Scientist: The target is a response regulatory domain-containing protein from Gemmatimonadota: MPTPDDDATRLAVLIISHDPLASALLGAAVEIAGHAPHFPQDGERVRVSLLRVRPRLVLVDCEHDEACSESFVGPSLMTGARILLFRSSRSRVPVKDFVSRLGLRTVELPSDSAFLMQQIRDSLAH

The starting antibody Fv, with heavy (HC) and light (LC) chains each numbered sequentially, is: VH: QVQLQQSGGGSVKPGGSLKLSCSASGFTFNDYFVSWVRQTPEKRLEWVASMHTELFTTYPDTVKGRFTISRDTVKNIVYLQMSSLRSEDTAMYYCVREYEYLDYWGQGTTVTVSS VL: DVLLTQTPLSLPVSLGEQASISCRSSQSLLLSNGYNYLEWYLQKPGQSPKLLIYKASDRYSGVPDRFSGSGSGTDFTLKISRVEAEDLGIYYCFQGTFYPYTFGGGTKLEIK

A model of the two together, with the target as the first chain:
């Protein structure tokens, strides 16, 4: 078990993507950043994942039809979670209006691991 | 044993207000979402409110601005405050526990809005 | 809004017969995770609705295996293999993925 100080600084991060490779890479980035990665269970609606995990940060794939929506992001923000969106640089899906209206950050992939870890740490700061 | 006990229904004239209550035992609302669903005299079911947290609530356009869902976490009670009531709000109102599904429904309370 | 259209509105049956109820959705309920999020509820006379089926085909705890759900995307079916007296009431399909949550109009299962 980590020490009490390690527990106090190790925060839950919920990672939502249908792409298993992206999920694994982001999970590893979260671990290396010193935090706890969590994922939706099979067949679980993402709003249930939010209630179960109670995360400090949610990483959302913009290709995820259920999670990349105001109906999910709104409740997430209201629980005090921070949101970091990511998308492929090749994506043809337009950035949705709620993203700019809510002041959400989007990170393009591919991206180097140091940059990803810094984005995760910055999103979790305080 | 899971129970949802509802109260607060009754008859009012158009433009009036009522506050419905839903008391839970056997579980705490903190671990669930809560919805209010009404059943019209014609037996249609209509969703009217959901609550994730005290700060995030959602409503259909038909009741938005007139209905407010809230909760008392200490007493484990959920409320539906209804104002500016119309005759079309006449229905049996159910409070409903929700996690992945609407898995437990209260016994219902009747609201009648008529002149 | 997601419109759910149930047919038939009334379904008279004899006890022991098979019953079949249809629900058609105006939008696909199949999400990119591969699951269909459609539910079936039964309201017996004088009672509150109760959950029967979730994710289109999964029986809720305690629901007899004579109830089965099927379908994908926009077309869904609830079947009762041998109707019993306790199965009588109004059946509703429901979707709770897209706001506003919506119910089908109901199908009354009743004795011929």
């Amino acid at each position: 078990m980590p020490t009490p100080d390690d527990d106090a600084t190790r925060l839950a991060v919920l990672i939502i993507s249908h792409d298993p490779l992206a999920s694994a890479l982001l999970g590893a980035a979260v671990e290396i950043a010193g935090h706890a990665p969590h994922f939706p269970q099979d067949g679980e609606r993402v709003r249930v994942s939010l209630l179960r995990v109670r995360p400090r940060l949610v990483l959302v794939d913009c290709e995820h039809d259920e999670a990349c929506s105001e109906s999910f992001v709104g409740p997430s923000l209201m629980t005090g979670a921070r949101i970091l969106l990511f998308r492929s640089s090749r994506s043809r899906v337009p950035v949705k209006d709620f993203v700019s209206r809510l002041g959400l950050r989007t990170v393009e992939l591919p991206s180097d691991s140091a940059f990803l870890m810094q984005q995760i740490r910055d999103s979790l700061a305080h | 044993q899971v129970q949802l006990q509802q109260s607060g229904g009754g008859s009012v004239k158009p433009g009036g207000s009522l506050k419905l209550s839903c008391s839970a035992s056997g579980f705490t609302f903190n671990d669930y979402f809560v919805s209010w669903v009404r059943q019209t005299p014609e037996k249609r079911l209509e969703w009217v409110a959901s609550m994730h947290t005290e700060l995030f609530t959602t409503y259909p356009d038909t009741v938005k601005g007139r209905f407010t869902i809230s909760r008392d976490t200490v007493k484990n009670i959920v409320y539906l405050q209804m104002s500016s009531l119309r005759s079309e709000d006449t229905a049996m109102y159910y409070c409903v526990r929700e996690y992945e599904y609407l898995d437990y429904w209260g016994q219902g309370t009747t609201v009648t809005v008529s002149s | 809004d997601v419109l759910l259209t149930q047919t038939p509105l009334s379904l008279p049956v004899s006890l022991g017969e098979q019953a079949s109820i249809s629900c058609r959705s105006s939008q696909s309920l199949l999400l990119s995770n591969g699951y269909n999020y459609l539910e079936w509820y039964l309201q017996k006379p004088g009672q509150s609705p109760k959950l029967l089926i979730y994710k289109a085909s999964d029986r809720y705890s305690g629901v007899p295996d004579r109830f089965s759900g099927s379908g994908s995307g926009t077309d869904f079916t609830l079947k009762i293999s041998r109707v019993e007296a306790e199965d009588l009431g109004i059946y509703y399909c429901f979707q709770g993925t897209f706001y506003p949550y919506t119910f089908g109009g109901g199908t009354k299962l009743e004795i011929k």

Colleague: Every structure and outcome here is computed, with binding judged from modelled interfaces rather than measured.

Scientist: The first round is LC Tyr35Gly. The tyrosine hydrogen-bonds to target Asp42 and rests against it and Gly43. What happens?

Colleague: The modelled interface deteriorates. Glycine makes no lasting contact, and LC Lys55 also loses hold of target Gly43, so the ring probably supports this whole patch.

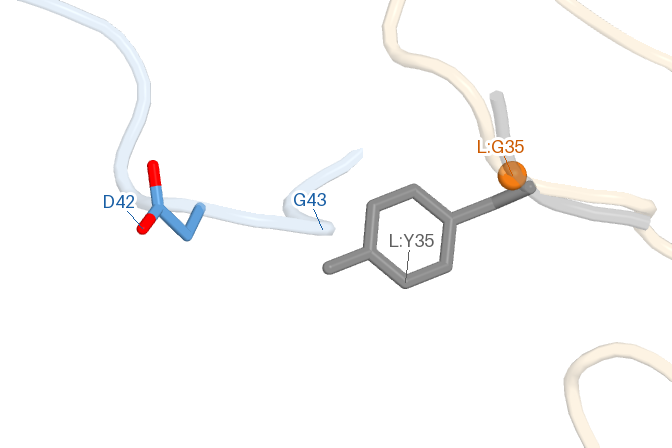
LC Tyr35Gly by target Asp42 and Gly43, with the old side chain gray, the new orange and target residues blue. Only one of the repeated predictions is pictured each time, with dashes for its possible hydrogen bonds; only those that persist from model to model count as bonds in the text.

Scientist: What about HC His52Tyr with LC Leu31Ser? The histidine grazes target Arg47, and the leucine lies against Glu66.

Colleague: The pair is predicted to be neutral. Tyrosine reaches target Leu51 and Thr79, while serine only brushes Asp65 and Glu66. Gain and loss may cancel.

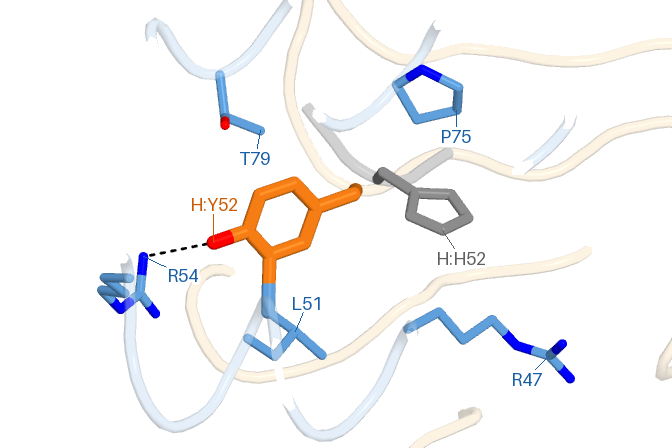
HC His52Tyr near target Arg47, Leu51 and Thr79.

Scientist: And LC Thr97Asp, in CDR-L3? The threonine hardly reaches target Arg45 and Arg47.

Colleague: It comes out ahead in the prediction and becomes the parent. Aspartate forms salt bridges with both arginines, which likely outweigh having target Glu66's negative charge nearby.

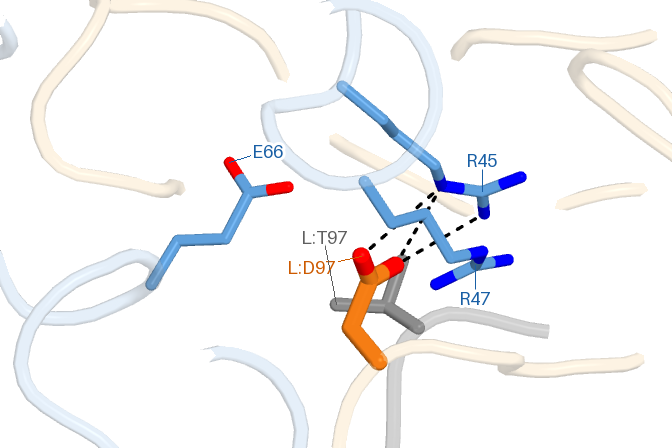
LC Thr97Asp with target Arg45, Arg47 and Glu66.

Scientist: Next are HC Leu55Asn and LC Tyr99Val, where the old residues touch target Met78 and Ser71, respectively.

Colleague: The prediction hardly moves, so the parent stays. Asparagine still meets Met78, while valine has no stable contact. Neither original side chain seems essential here.

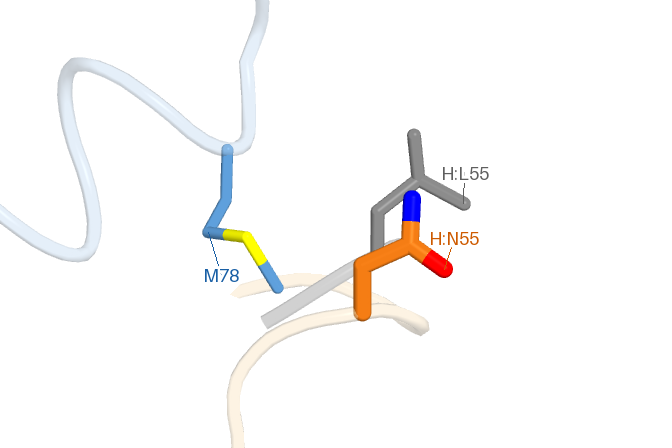
HC Leu55Asn beside target Met78.

Scientist: How about HC Phe56Trp with LC Tyr35Gln? The phenylalanine covers target Gly74, Pro75 and Met78, and the tyrosine holds Asp42 and Gly43.

Colleague: That is a poorer predicted binder. Tryptophan sits against target Leu50, Pro75 and Thr79, and glutamine loses the Asp42 hydrogen bond. That loss echoes the first round, though either mutation could be responsible.

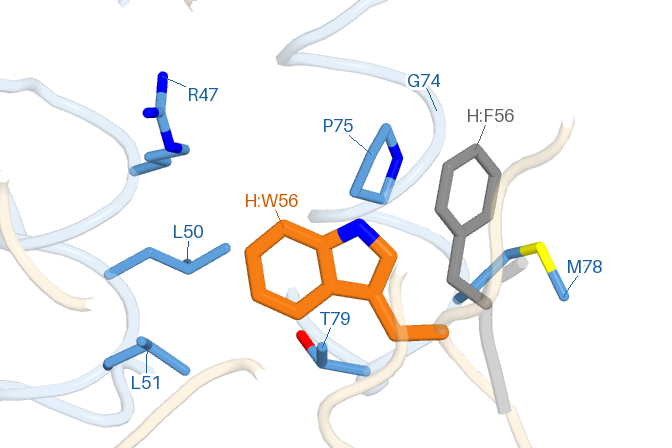
HC Phe56Trp among target Leu50, Pro75, Met78 and Thr79.

Scientist: What of HC Phe33Tyr with HC Phe56Tyr? The first ring contacts target Arg47 and Leu51, the second Gly74, Pro75 and Met78.

Colleague: The modelled interface improves, and both enter the parent. HC Tyr33 hydrogen-bonds to target Arg47's backbone and extends its packing to Pro75, Met78 and Thr79. HC Tyr56 hydrogen-bonds to target Glu70 and lies against Gly74, Leu77 and Met78. The hydroxyls plausibly anchor rings that already suit these helices, but their contributions can't be separated.

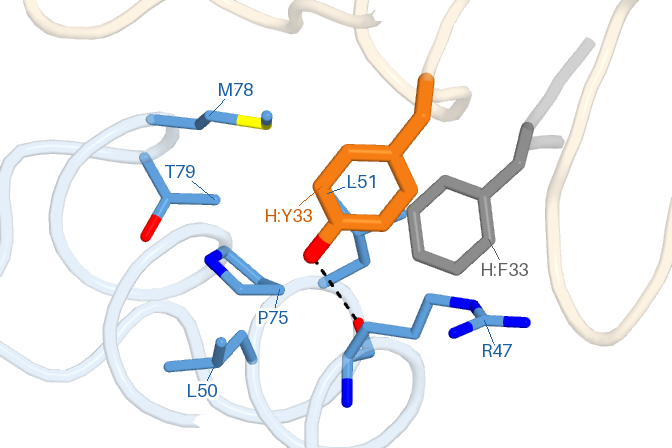
HC Phe33Tyr with target Arg47, Leu51, Pro75, Met78 and Thr79.

Scientist: Then HC Thr58Ser with LC Leu31Tyr? Threonine rests on target Met78, and leucine on Glu66.

Colleague: They come out behind in the prediction. Serine nearly loses Met78, while tyrosine keeps Glu66 and adds target Phe72. The missing methyl group may matter, or the ring may fit awkwardly.

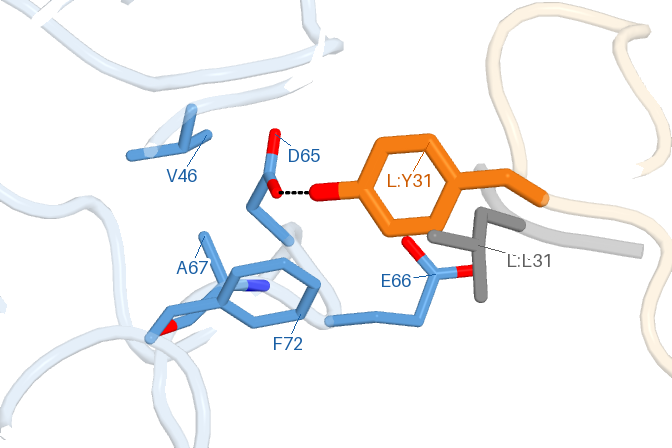
LC Leu31Tyr near target Glu66 and Phe72.

Scientist: LC Tyr101 only skims target Arg47. What does LC Tyr101Arg do?

Colleague: It is predicted to be strongly deleterious. The new arginine sits close to Arg47, and LC Gly96 loses its backbone hydrogen bond to that residue. Repulsion between positive charges is the likely cause.

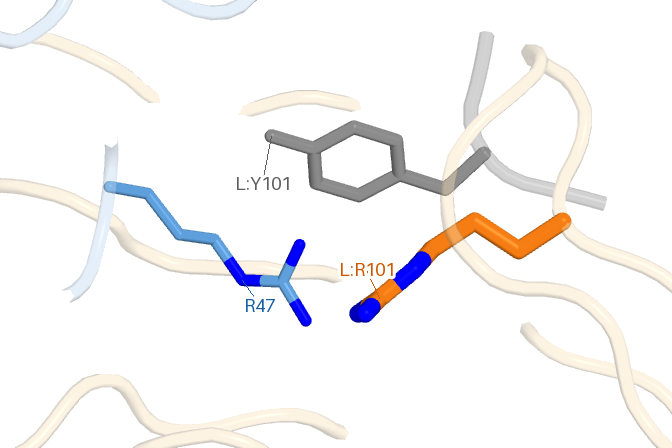
LC Tyr101Arg beside target Arg47.

Scientist: And LC Gly96Tyr, where glycine's backbone hydrogen-bonds to target Arg47?

Colleague: The result is a poorer predicted binder. Tyrosine keeps that bond, lies against target Arg45 and Arg47, and hydrogen-bonds to Arg45. These contacts don't explain the decline; perhaps the loop needs glycine's small size or flexibility.

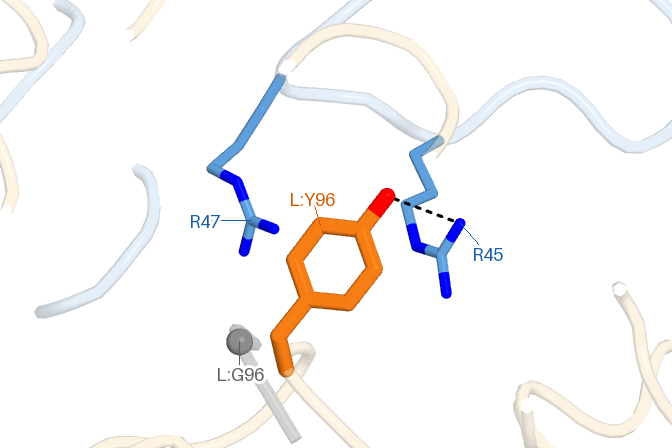
LC Gly96Tyr with target Arg45 and Arg47.

Scientist: What about LC Asp97Asn? In this parent, the aspartate has a salt bridge to target Arg45.

Colleague: The modelled interface deteriorates. Asparagine offers Arg45 a hydrogen bond instead. Its shape is similar, so charge is probably why aspartate beats both it and threonine.

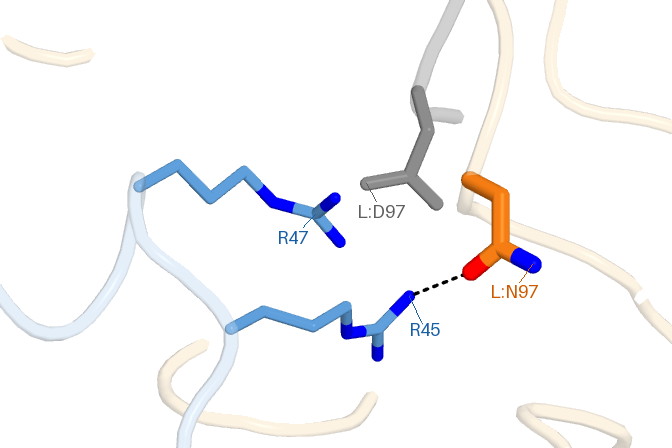
LC Asp97Asn with target Arg45 and Arg47.

Scientist: Now take HC Tyr33Gln with HC Met51Tyr. The original tyrosine spans target Arg47, Leu51, Pro75, Met78 and Thr79, while the methionine just grazes Met78.

Colleague: This design falls far behind in the prediction. Neither replacement keeps a stable target contact. Losing the ring that bridges two helices seems the likelier cause, though added bulk at HC 51 could contribute.

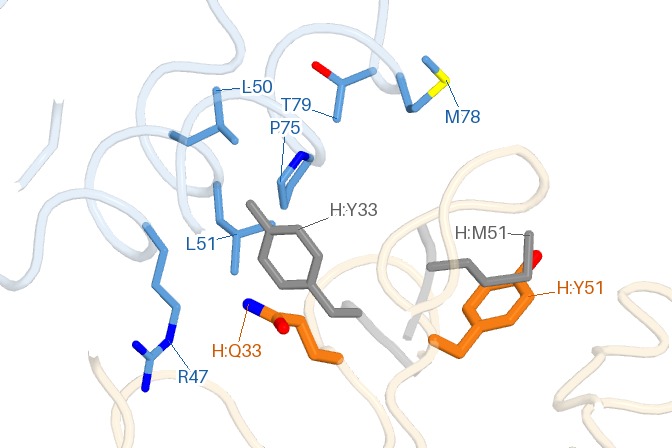
HC Tyr33Gln and HC Met51Tyr near target Arg47, Leu51 and Met78.

Scientist: And HC Tyr99His with LC Gly96Arg? The tyrosine rests on target Val48 and Leu51, and the glycine backbone bonds to Arg47.

Colleague: Together they are predicted to be deleterious. Histidine keeps Val48 but loses Leu51. Arginine preserves the backbone bond but brings positive charge beside target Arg45 and Arg47. Reduced packing and repulsion may both count.

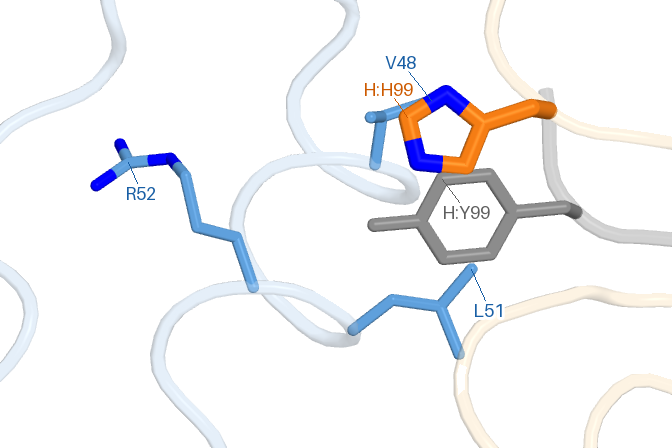
HC Tyr99His near target Val48 and Leu51.

Scientist: How do HC Tyr56Leu and LC Tyr35Gln fare? The HC tyrosine holds target Glu70, Gly74, Leu77 and Met78, and the LC one Asp42 and Gly43.

Colleague: The modelled interface deteriorates sharply. Leucine touches only target Thr79, and glutamine scarcely reaches Gly43. Giving up two hydrogen-bonding rings at separate patches probably explains it.

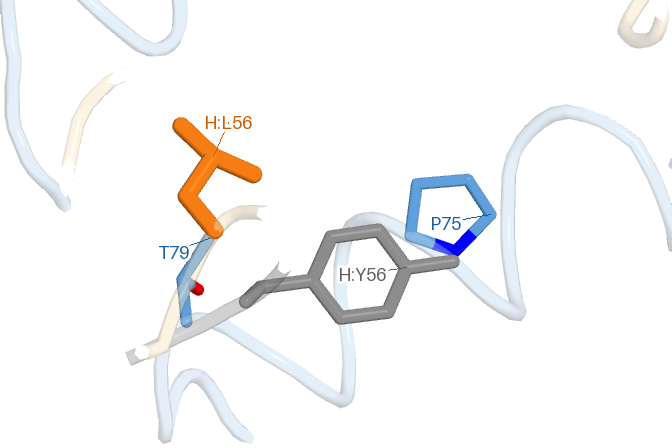
HC Tyr56Leu near target Pro75 and Thr79, with the old binder laid onto the new pose.

Scientist: What about LC Ser32His? The serine hydrogen-bonds to target His18 and Glu66.

Colleague: It is predicted to be neutral and isn't kept. Histidine loses the His18 hydrogen bond but lies against both residues and still bonds to Glu66 through backbone and side chain, which apparently suffices.

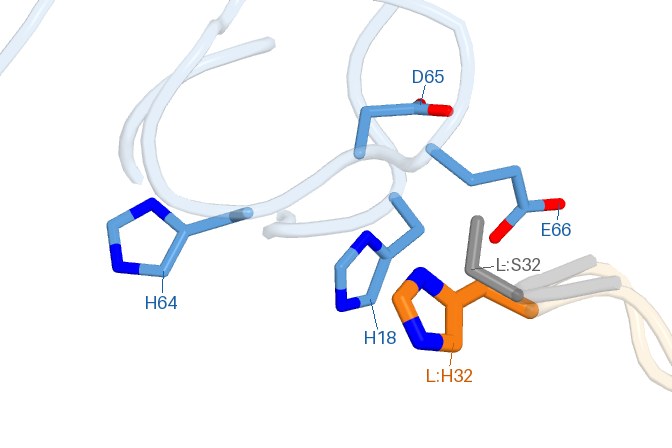
LC Ser32His with target His18 and Glu66.

Scientist: And LC Ser32Asn with LC Tyr37Leu? The serine has those same partners, while the tyrosine hydrogen-bonds to target Gly43's backbone and leans on Arg45.

Colleague: That is a far poorer predicted binder, with a placement too uncertain to read contacts from. Since LC 32 tolerates histidine, I suspect the lost tyrosine, but asparagine could also be at fault.

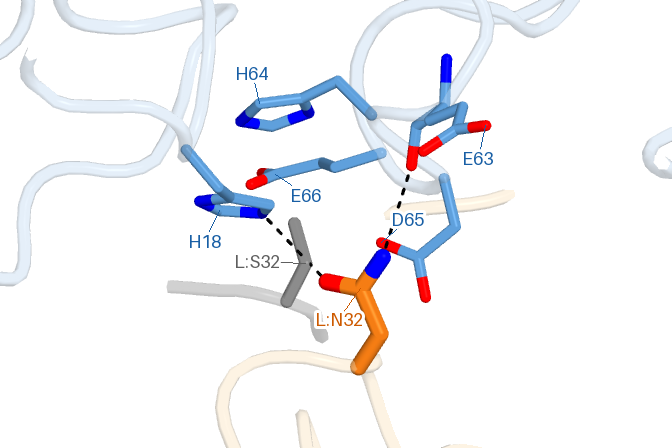
LC Ser32Asn with target His18, Asp65 and Glu66.

Scientist: What does LC Tyr37His do alone, at that contact with target Gly43 and Arg45?

Colleague: It comes out behind in the prediction. Histidine only brushes both residues and loses the hydrogen bond, suggesting that the site needs tyrosine's reach.

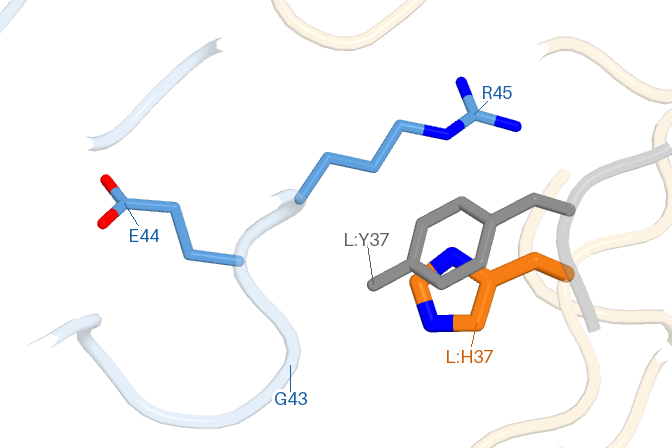
LC Tyr37His near target Gly43 and Arg45.

Scientist: And HC Met51Leu with LC Gly96Arg? The methionine skims target Met78, and the glycine backbone bonds to Arg47.

Colleague: The combination is predicted to be deleterious. Leucine has no lasting contact, and arginine keeps the backbone bond but again sits near target Arg45 and Arg47. Repulsion is plausible, yet uncharged tyrosine also falls behind at LC 96, so bulk may matter too.

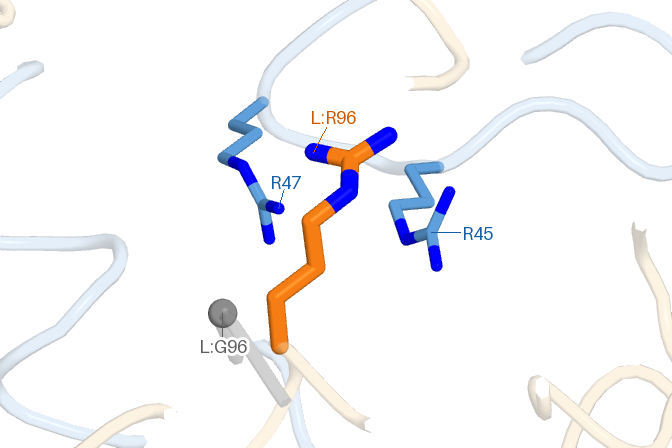
LC Gly96Arg beside target Arg45 and Arg47.

Scientist: Which design is best overall?

Colleague: The one carrying LC Thr97Asp, HC Phe33Tyr and HC Phe56Tyr. It is a far better predicted binder than the start, with a confidently modelled interface: VH: QVQLQQSGGGSVKPGGSLKLSCSASGFTFNDYYVSWVRQTPEKRLEWVASMHTELYTTYPDTVKGRFTISRDTVKNIVYLQMSSLRSEDTAMYYCVREYEYLDYWGQGTTVTVSS VL: DVLLTQTPLSLPVSLGEQASISCRSSQSLLLSNGYNYLEWYLQKPGQSPKLLIYKASDRYSGVPDRFSGSGSGTDFTLKISRVEAEDLGIYYCFQGDFYPYTFGGGTKLEIK

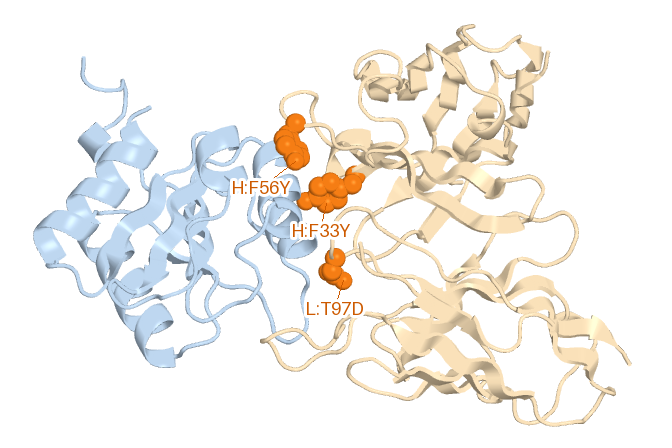
The final complex, with the target pale blue, the binder pale orange and side chains that differ from the start as orange spheres.

Scientist: So what does this target want from a binder?

Colleague: The predictions favor negative charge facing target Arg45 and Arg47. LC Asp97 is the clearest case, alongside the unvaried LC Glu39 and HC Glu98. They also favor tyrosines that both pack and hydrogen-bond: HC 33 and 56 on the helical surface around target Leu51 and Met78, and LC 35 and 37 on the loop containing target Asp42 and Gly43. HC Tyr99 looks worth keeping over target Val48 and Leu51, while LC 32 accepts serine or histidine.

They disfavor positive charge near the two arginines, especially at LC 101, bulky replacements for LC Gly96, and shorter side chains in place of the anchoring tyrosines.